Substitutions in a nanobody against a dirigent protein from finger millet

The target was a dirigent protein from finger millet, Eleusine coracana subsp. coracana, and its sequence, possibly one domain of the whole, was: MAYYAIAPLLCMLVQRELYMHLYMHQIVTEPNLNQGGVVGPPNPNGFGSTFVTNWLLANGPDPNATLIGRAEGILMKTSQANLDHWYSSMNFVFKDTRFSGSTLKVMGSVPQNGEMSIIGGTGQFVMAQGVVEHTIFNQDGHSRIYELNVHAFYTPMASSMVSDLLYT
The binder was a nanobody, numbered here sequentially along the chain, and its starting sequence was: DVQLVESGGGVVQPGGSLRLSCVASGYYVTQANHGWYRQAPGKEREKVAHIAVFGNTEYADSAKGRFTISRDESKNTVYLQMNSLRPEDTAAYYCRAVNLFTRETYWGQGTLVTVSS

Co-folded model of the target and the binder:
Amino acid sequence: MAYYAIAPLLCMLVQRELYMHLYMHQIVTEPNLNQGGVVGPPNPNGFGSTFVTNWLLANGPDPNATLIGRAEGILMKTSQANLDHWYSSMNFVFKDTRFSGSTLKVMGSVPQNGEMSIIGGTGQFVMAQGVVEHTIFNQDGHSRIYELNVHAFYTPMASSMVSDLLYT
Amino acid sequence: DVQLVESGGGVVQPGGSLRLSCVASGYYVTQANHGWYRQAPGKEREKVAHIAVFGNTEYADSAKGRFTISRDESKNTVYLQMNSLRPEDTAAYYCRAVNLFTRETYWGQGTLVTVSS
Repeated sequence: MAYYAIAPLLCMLVQRELYMHLYMHQIVTEPNLNQGGVVGPPNPNGFGSTFVTNWLLANGPDPNATLIGRAEGILMKTSQANLDHWYSSMNFVFKDTRFSGSTLKVMGSVPQNGEMSIIGGTGQFVMAQGVVEHTIFNQDGHSRIYELNVHAFYTPMASSMVSDLLYT
Repeated sequence: DVQLVESGGGVVQPGGSLRLSCVASGYYVTQANHGWYRQAPGKEREKVAHIAVFGNTEYADSAKGRFTISRDESKNTVYLQMNSLRPEDTAAYYCRAVNLFTRETYWGQGTLVTVSS
């Protein structure tokens, strides 16, 4: 009987949904600066500017909100026409007890209200896909706080099912 | 070398307007956060306005609704538009830059603003 061959197909058909309401904190000055410039532009319009990010993902907009994770990645100015338009590629690295160590791979543009794409994941979020809707909740000279609605589909694989497959 | 040169100060009547300019050389304004600070005689220097590389702005309570910070990348210049000026705005005004790629801080020499009848 091909029980072990059927198990991988059944696992791949069992999708989970994740809905999360988060706040992403971009801090652009001290204290708690959480991004760093690594490539400055060769021109005055800023095209090509590159930053690395370690932005806070929290359950609220306040500085003392509960840590959920970090948005770790890159931010590049890839538009020559819109000077406040940044390409973003980040790992949402979860640090909460439910998903600690798992990541969502999130790609899109900031800061304009819109959507970013979930193009993958690791750990519990293997095969993840979905969207992250973002809007500017608040901003000042110190920070830009994004309100996020995360909607992901993913297919967690139990290690026992994977182990059973390896013995066929 | 990095240099910030302020201009546009002067004497103006209460209710009047001035535009301060901060011309940068030795870096691009798109590489730095910028602020305007002021210092009246006998007082500590205080932040008036700030603009980040990413365009987000902030103002002191005393400046909100009256002052606007902006930048012109083509002229490598940061501006402070000051409207509805009051005698309490009388001070030396300084431009500050913090370059996000070198981590260096720069100040201009200052420009005087006097608001009096």
Every structure and every outcome below was computed: changes in binding were judged by how a structure prediction model scored the interface, and nothing was measured in the laboratory.

The first variant carried Y28H, in CDR1 of the nanobody. It was inferior to the starting design by the score, so the starting design remained the current lead. Tyr28 had packed against the target's Pro42, Asn43 and Pro44, in a proline-rich loop. The model could not settle on a position for His28, so those contacts could not be counted on. Histidine is aromatic too, but smaller and more polar than tyrosine, which may have suited this proline surface less well.

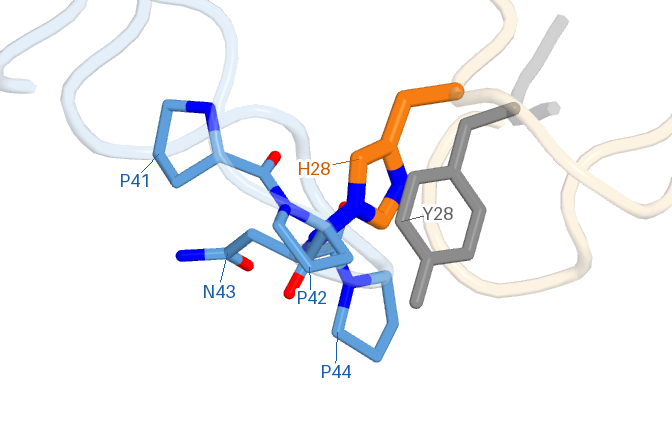
Y28H, shown with the target's Pro41, Pro42, Asn43 and Pro44; the old side chain is gray, the new one orange and the target's residues blue. Dashes in these pictures mark polar contacts in a single prediction; the text goes by what most predictions agree on, which may be fewer bonds.

The second variant combined T57R in CDR2 with L100Q in CDR3. Predicted affinity rose by a large margin, and both substitutions were carried forward in the new current lead. Residue 57 kept its backbone-to-backbone hydrogen bond with the target's Gly141 after the change to arginine. Leu100 had packed on the target's Phe51; Gln100 still did, and its backbone now also paired with that of Gly37. Nearby, the binder's Val53 gained packing on Phe51, while His50 lost its contacts with Gly141 and Phe54 lost its packing on Val28. The added backbone bond at residue 100 may have contributed, but the two substitutions were never tested apart, so neither can be given the credit.

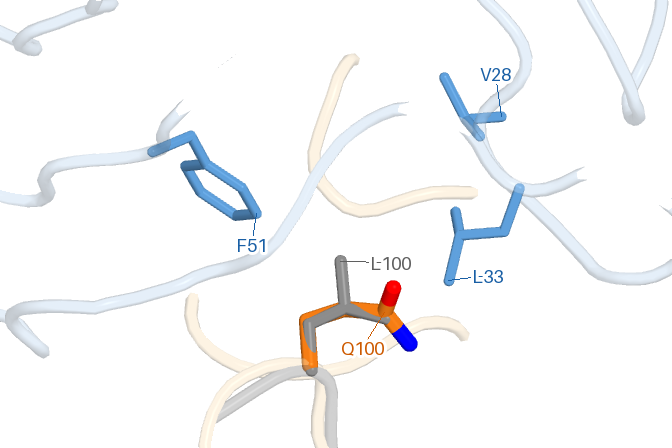
L100Q, shown with the target's Val28, Leu33 and Phe51.

Next came E58N in CDR2 together with F101M in CDR3. The modelled interface deteriorated severely, and the current lead was kept. Glu58 had packed on the target's Gly141. Phe101 had lain across a broad patch made of Gly37, Val38, Val39, Gly40, Pro41 and Phe51. In the variant, neither Asn58 nor Met101 was placed with any certainty. Losing the aromatic ring at 101 is a likely part of the problem, since methionine is nonpolar but not aromatic. Even so, the pair cannot show how much each substitution cost.

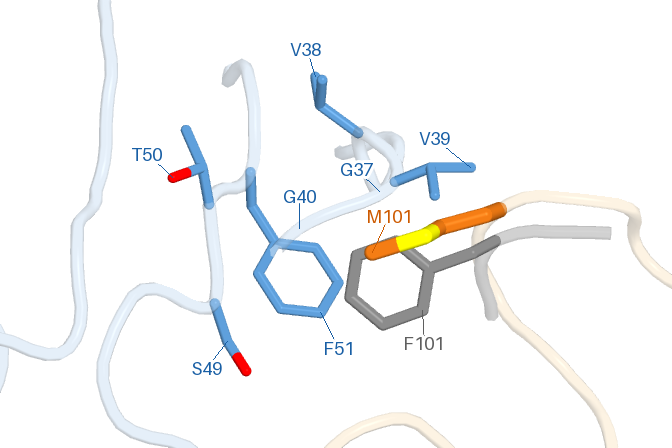
F101M, shown with the target's Gly37, Val38, Val39, Gly40, Ser49, Thr50 and Phe51.

Another variant carried N33S, in CDR1. Predicted affinity fell sharply, and the current lead stayed as it was. The side chain of Asn33 had made a hydrogen bond to the backbone of the target's Val28, which sits in a loop. Ser33 kept no lasting contact with the target. Serine is also polar, but it is shorter, and probably could not replace that bond.

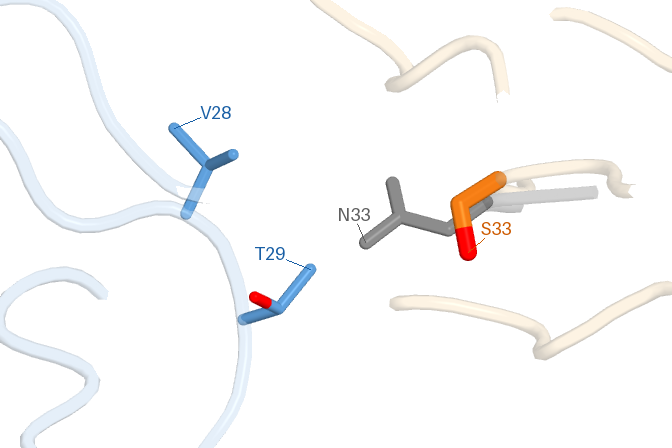
N33S, shown with the target's Val28 and Thr29.

The following variant carried E58D, in CDR2. It was superior by the score, and Asp58 became part of the new current lead. The listed contact did not change: Glu58 had packed on the target's Gly141, and so did Asp58. The substitution kept the negative charge and shortened the side chain. The contacts alone do not explain the gain.

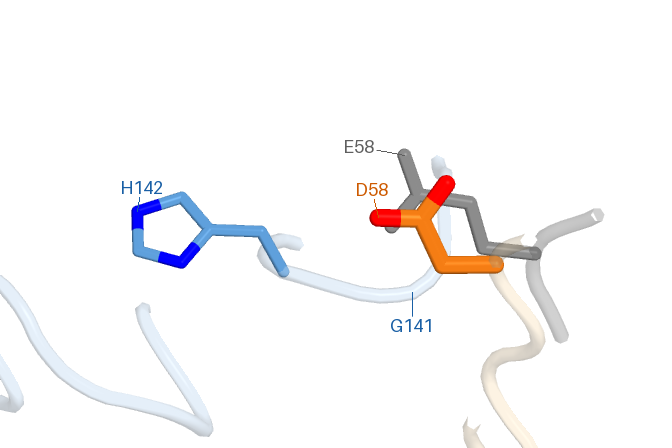
E58D, shown with the target's Gly141 and His142.

R57K in CDR2 was then tried along with F101L in CDR3. The variant was far inferior by the score, and the current lead was retained. Arg57 had paired backbone to backbone with the target's Gly141, and Phe101 had covered Gly37, Val38, Val39, Gly40 and Phe51. Neither Lys57 nor Leu101 was given a dependable position. Lysine keeps the positive charge of arginine, and leucine is nonpolar like phenylalanine but has no ring. The missing ring may again have mattered, though the two changes cannot be separated.

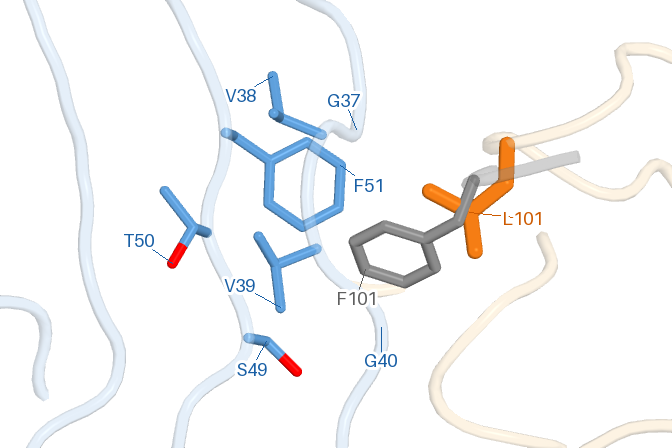
F101L, shown with the target's Gly37, Val38, Val39, Gly40, Ser49, Thr50 and Phe51.

Y28L returned to the CDR1 position that faces the proline-rich loop. Here the predicted affinity fell, and Tyr28 was kept. Leu28 still packed on the target, touching Pro41, Asn43 and Pro44, but it gave up Pro42. The binder's framework residue Glu73 picked up a contact with Pro44, which did not make up the difference. Leucine supplies a greasy surface without an aromatic ring, and that seems to have been a poorer match for the prolines.

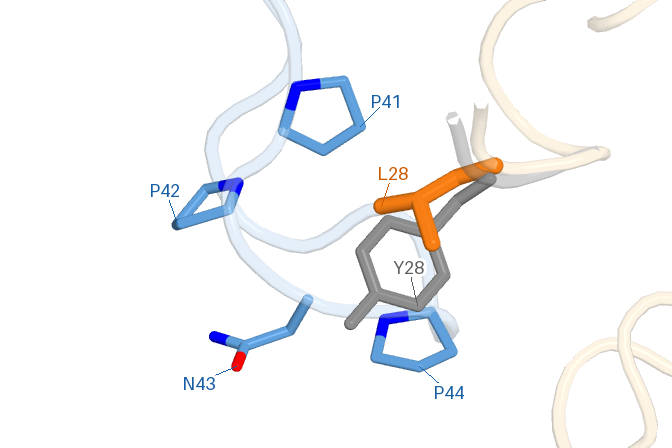
Y28L, shown with the target's Pro41, Pro42, Asn43 and Pro44.

At the same position, a further variant carried Y28K. The modelled interface became much worse, and the current lead was unchanged. Lys28 retained only a slight touch on the target's Pro41, in place of the packing on Pro42, Asn43 and Pro44. The neighbouring Thr30 of the binder also lost its side-chain hydrogen bond to the backbone of Pro44. A charged, non-aromatic chain probably gains little from a surface of prolines.

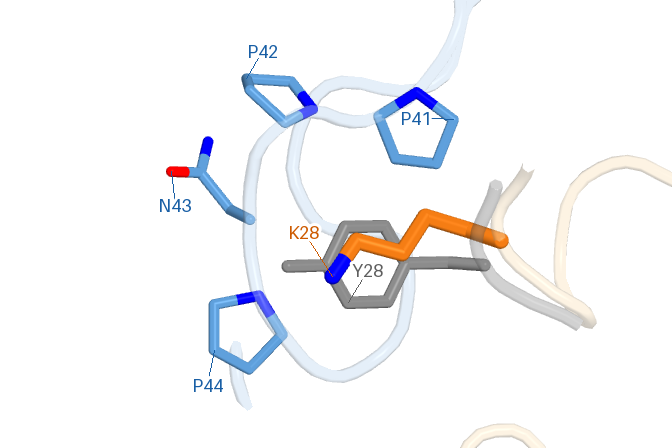
Y28K, shown with the target's Pro41, Pro42, Asn43 and Pro44.

Two neighbours in CDR2 were changed together in the next variant, N56Q/R57L. It scored below the current lead, which was therefore kept. The side chain of Asn56 had made hydrogen bonds to the backbone of the target's Asp140 and Ser143, and had packed on Asp140 and Gly141. Gln56 packed on Val28, Asp140 and Arg144 instead, without those hydrogen bonds. Leu57 preserved the backbone pairing with Gly141. The lost bonds at 56 are a plausible reason for the decline, but a contribution from R57L cannot be excluded.

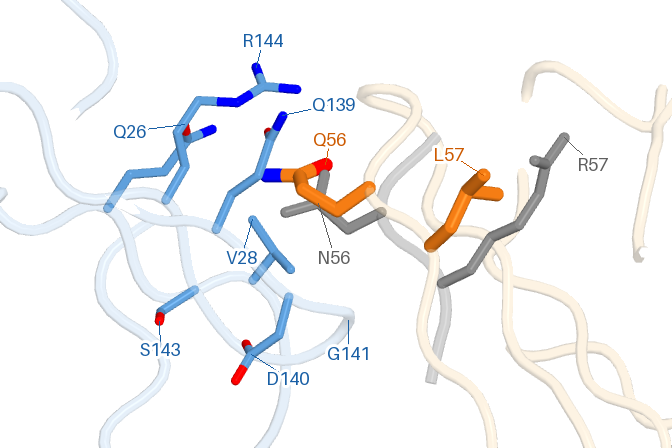
N56Q/R57L, shown with the target's Gln26, Val28, Gln139, Asp140, Gly141, Ser143 and Arg144.

N56I changed the first of those positions alone. Predicted affinity dropped steeply, and Asn56 stayed in the current lead. Ile56 made plenty of contacts, packing on the target's Val28, Gln139, Asp140 and Arg144, yet both hydrogen bonds to the backbone of Asp140 and Ser143 were gone. The binder's Ala52 also lost its packing on Val28, and Arg57 its backbone pairing with Gly141. Isoleucine has no polar group in its side chain, so it could not replace the bonds that asparagine had made.

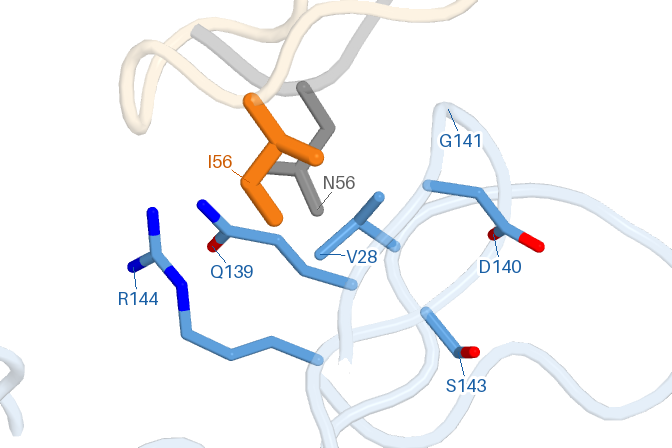
N56I, shown with the target's Val28, Gln139, Asp140, Gly141, Ser143 and Arg144.

In CDR1, the next substitution was Q31I. It proved far inferior by the score, and the current lead stood. The side chain of Gln31 had made a hydrogen bond to the backbone of the target's Gly40. Ile31 packed on Pro41 and could not form such a bond. New contacts appeared from the binder's Val53 to Trp86 and from Glu73 to Pro44 and Asn45, but Gln100 lost its backbone pairing with Gly37. Exchanging a polar side chain for a purely greasy one probably cost more than the extra packing returned.

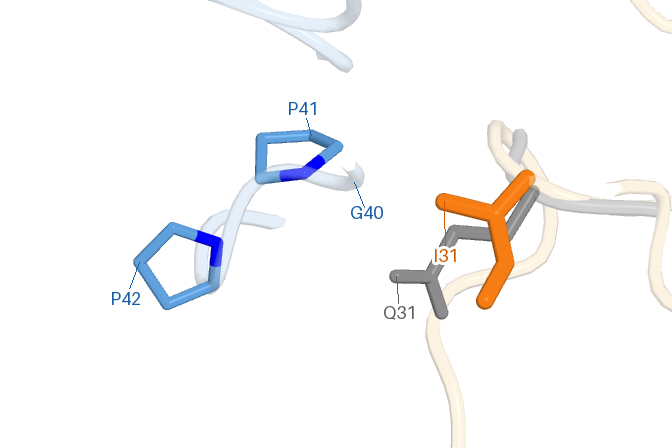
Q31I, shown with the target's Gly40, Pro41 and Pro42.

N56P in CDR2 was next paired with F101N in CDR3. The modelled interface deteriorated badly, and neither substitution was kept. Asn56 had held its hydrogen bonds to the backbone of Asp140 and Ser143, while Phe101 had packed on Gly37, Val38, Val39, Gly40 and Phe51 of the target. The model was unsure where to put either Pro56 or Asn101. Proline cannot offer the side-chain hydrogen bonds of asparagine, and asparagine is a small, polar stand-in for a large aromatic ring. Both changes look unfavorable on those grounds, but their shares remain unknown.

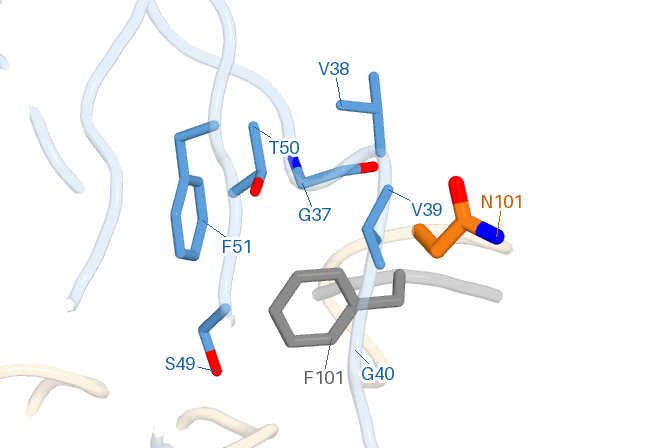
F101N, laid onto the earlier design's pose and shown with the target's Gly37, Val38, Val39, Gly40, Ser49, Thr50 and Phe51.

F54I affected another phenylalanine, this one in CDR2. The predicted affinity was far lower, so Phe54 was retained. It had packed on the target's Gln35, Phe51, Leu75 and Trp86, and its backbone had made a hydrogen bond to Arg144. Ile54 packed only on Val28, and the backbone bond was lost. Gains by the binder's Asn56 on Gln139 and Glu73 on Pro44 did not compensate, and Ala52 lost its contact with Val28. The smaller, non-aromatic side chain probably could not fill the place of the ring beside Phe51 and Trp86.

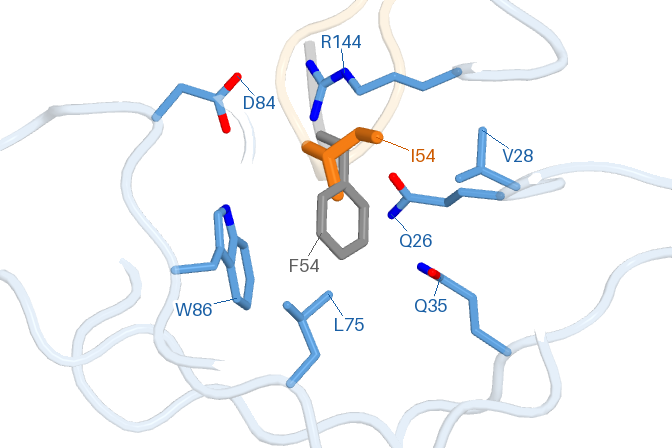
F54I, shown with the target's Gln26, Val28, Gln35, Leu75, Asp84, Trp86 and Arg144.

D58Y came back to the CDR2 position that already held a replacement. This variant was superior by the score, and Tyr58 entered the new current lead. Its own contact was modest: Asp58 had packed on the target's Gly141, whereas Tyr58 only grazed it. Meanwhile, the side chain of the binder's His50 regained a hydrogen bond to the backbone of Gly141. That bond may have helped, although the contacts do not show how tyrosine brought it about.

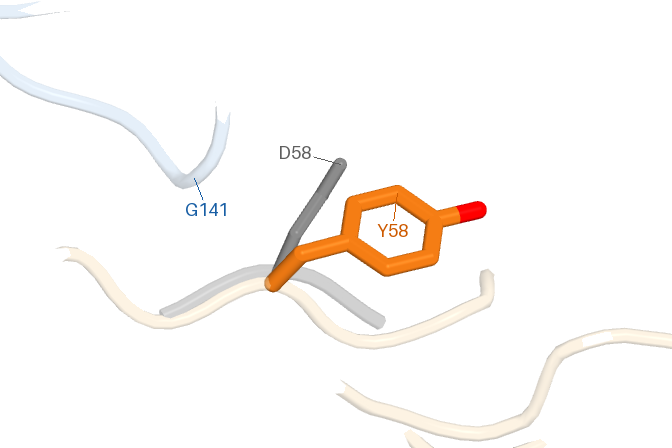
D58Y, shown with the target's Gly141.

Y58K then put a positive charge at that position. Predicted affinity fell heavily, and Tyr58 was kept. Lys58 made only light contact with the target's Asp140 and Gly141, and the binder's Asn56 lost its packing on Val28. Opposite charges might have been expected to make lysine welcome near Asp140, but the score gave no sign of it. The small change in contacts does not account for so large a loss.

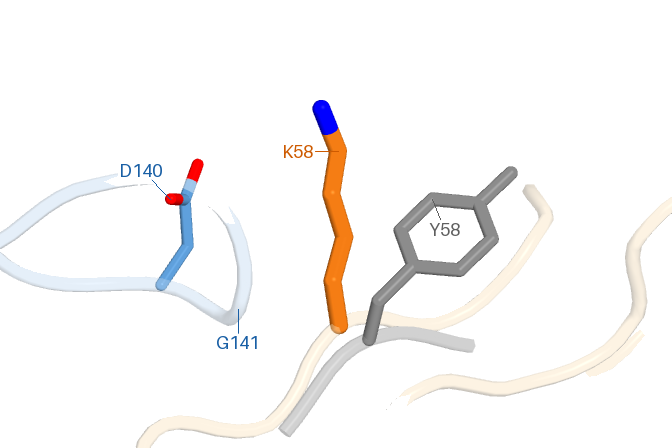
Y58K, shown with the target's Asp140 and Gly141.

The best design overall was therefore the one carrying T57R, L100Q and E58Y relative to the start, and its predicted affinity was far higher than that of the starting design: DVQLVESGGGVVQPGGSLRLSCVASGYYVTQANHGWYRQAPGKEREKVAHIAVFGNRYYADSAKGRFTISRDESKNTVYLQMNSLRPEDTAAYYCRAVNQFTRETYWGQGTLVTVSS

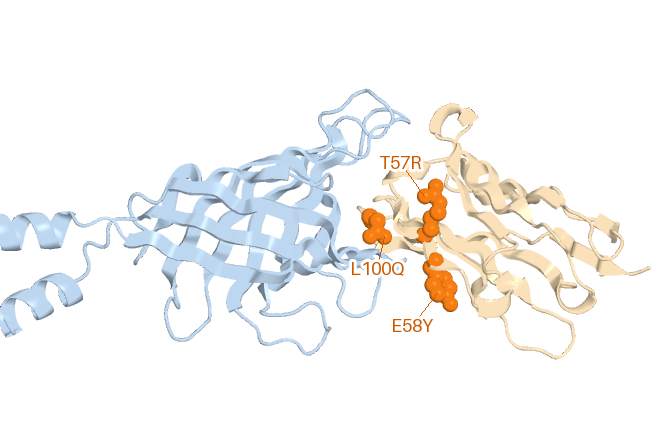
The whole final complex, with the target in pale blue, the binder in pale orange and the side chains that differ from the start as orange spheres.

Taken together, the predictions favor a binder that meets this target with aromatic side chains in a few places and hydrogen-bonding ones between them. At position 28, against Pro42, Asn43 and Pro44, they favor tyrosine; histidine and leucine were worse, and lysine much worse. At 54, beside Phe51, Leu75 and Trp86, they favor phenylalanine over isoleucine. At 101, over Gly37 to Gly40 and Phe51, phenylalanine also looks best, but methionine, leucine and asparagine were each tried only alongside another substitution, so this lesson is less certain.

Positions 31, 33 and 56 call for polar side chains that can reach the target's backbone. Asn33 bonded to Val28, and serine did not replace it. Asn56 bonded to Asp140 and Ser143; isoleucine alone was much worse, while glutamine and proline failed in company. Gln31 was favored over isoleucine, though in the final model it packed on Pro41 and no longer showed its bond to Gly40. Extra greasy contact is a poor trade for lost hydrogen bonds at 31 and 56.

At 58, aspartate improved on glutamate and tyrosine improved on aspartate, whereas lysine is best avoided; the contacts leave the reason open. Arg57 and Gln100 arrived together in a much better design, so they are best kept as a pair until each is tested alone. Both take part in backbone pairing, with Gly141 and Gly37 respectively, and preserving those pairings is a sensible aim for any further design.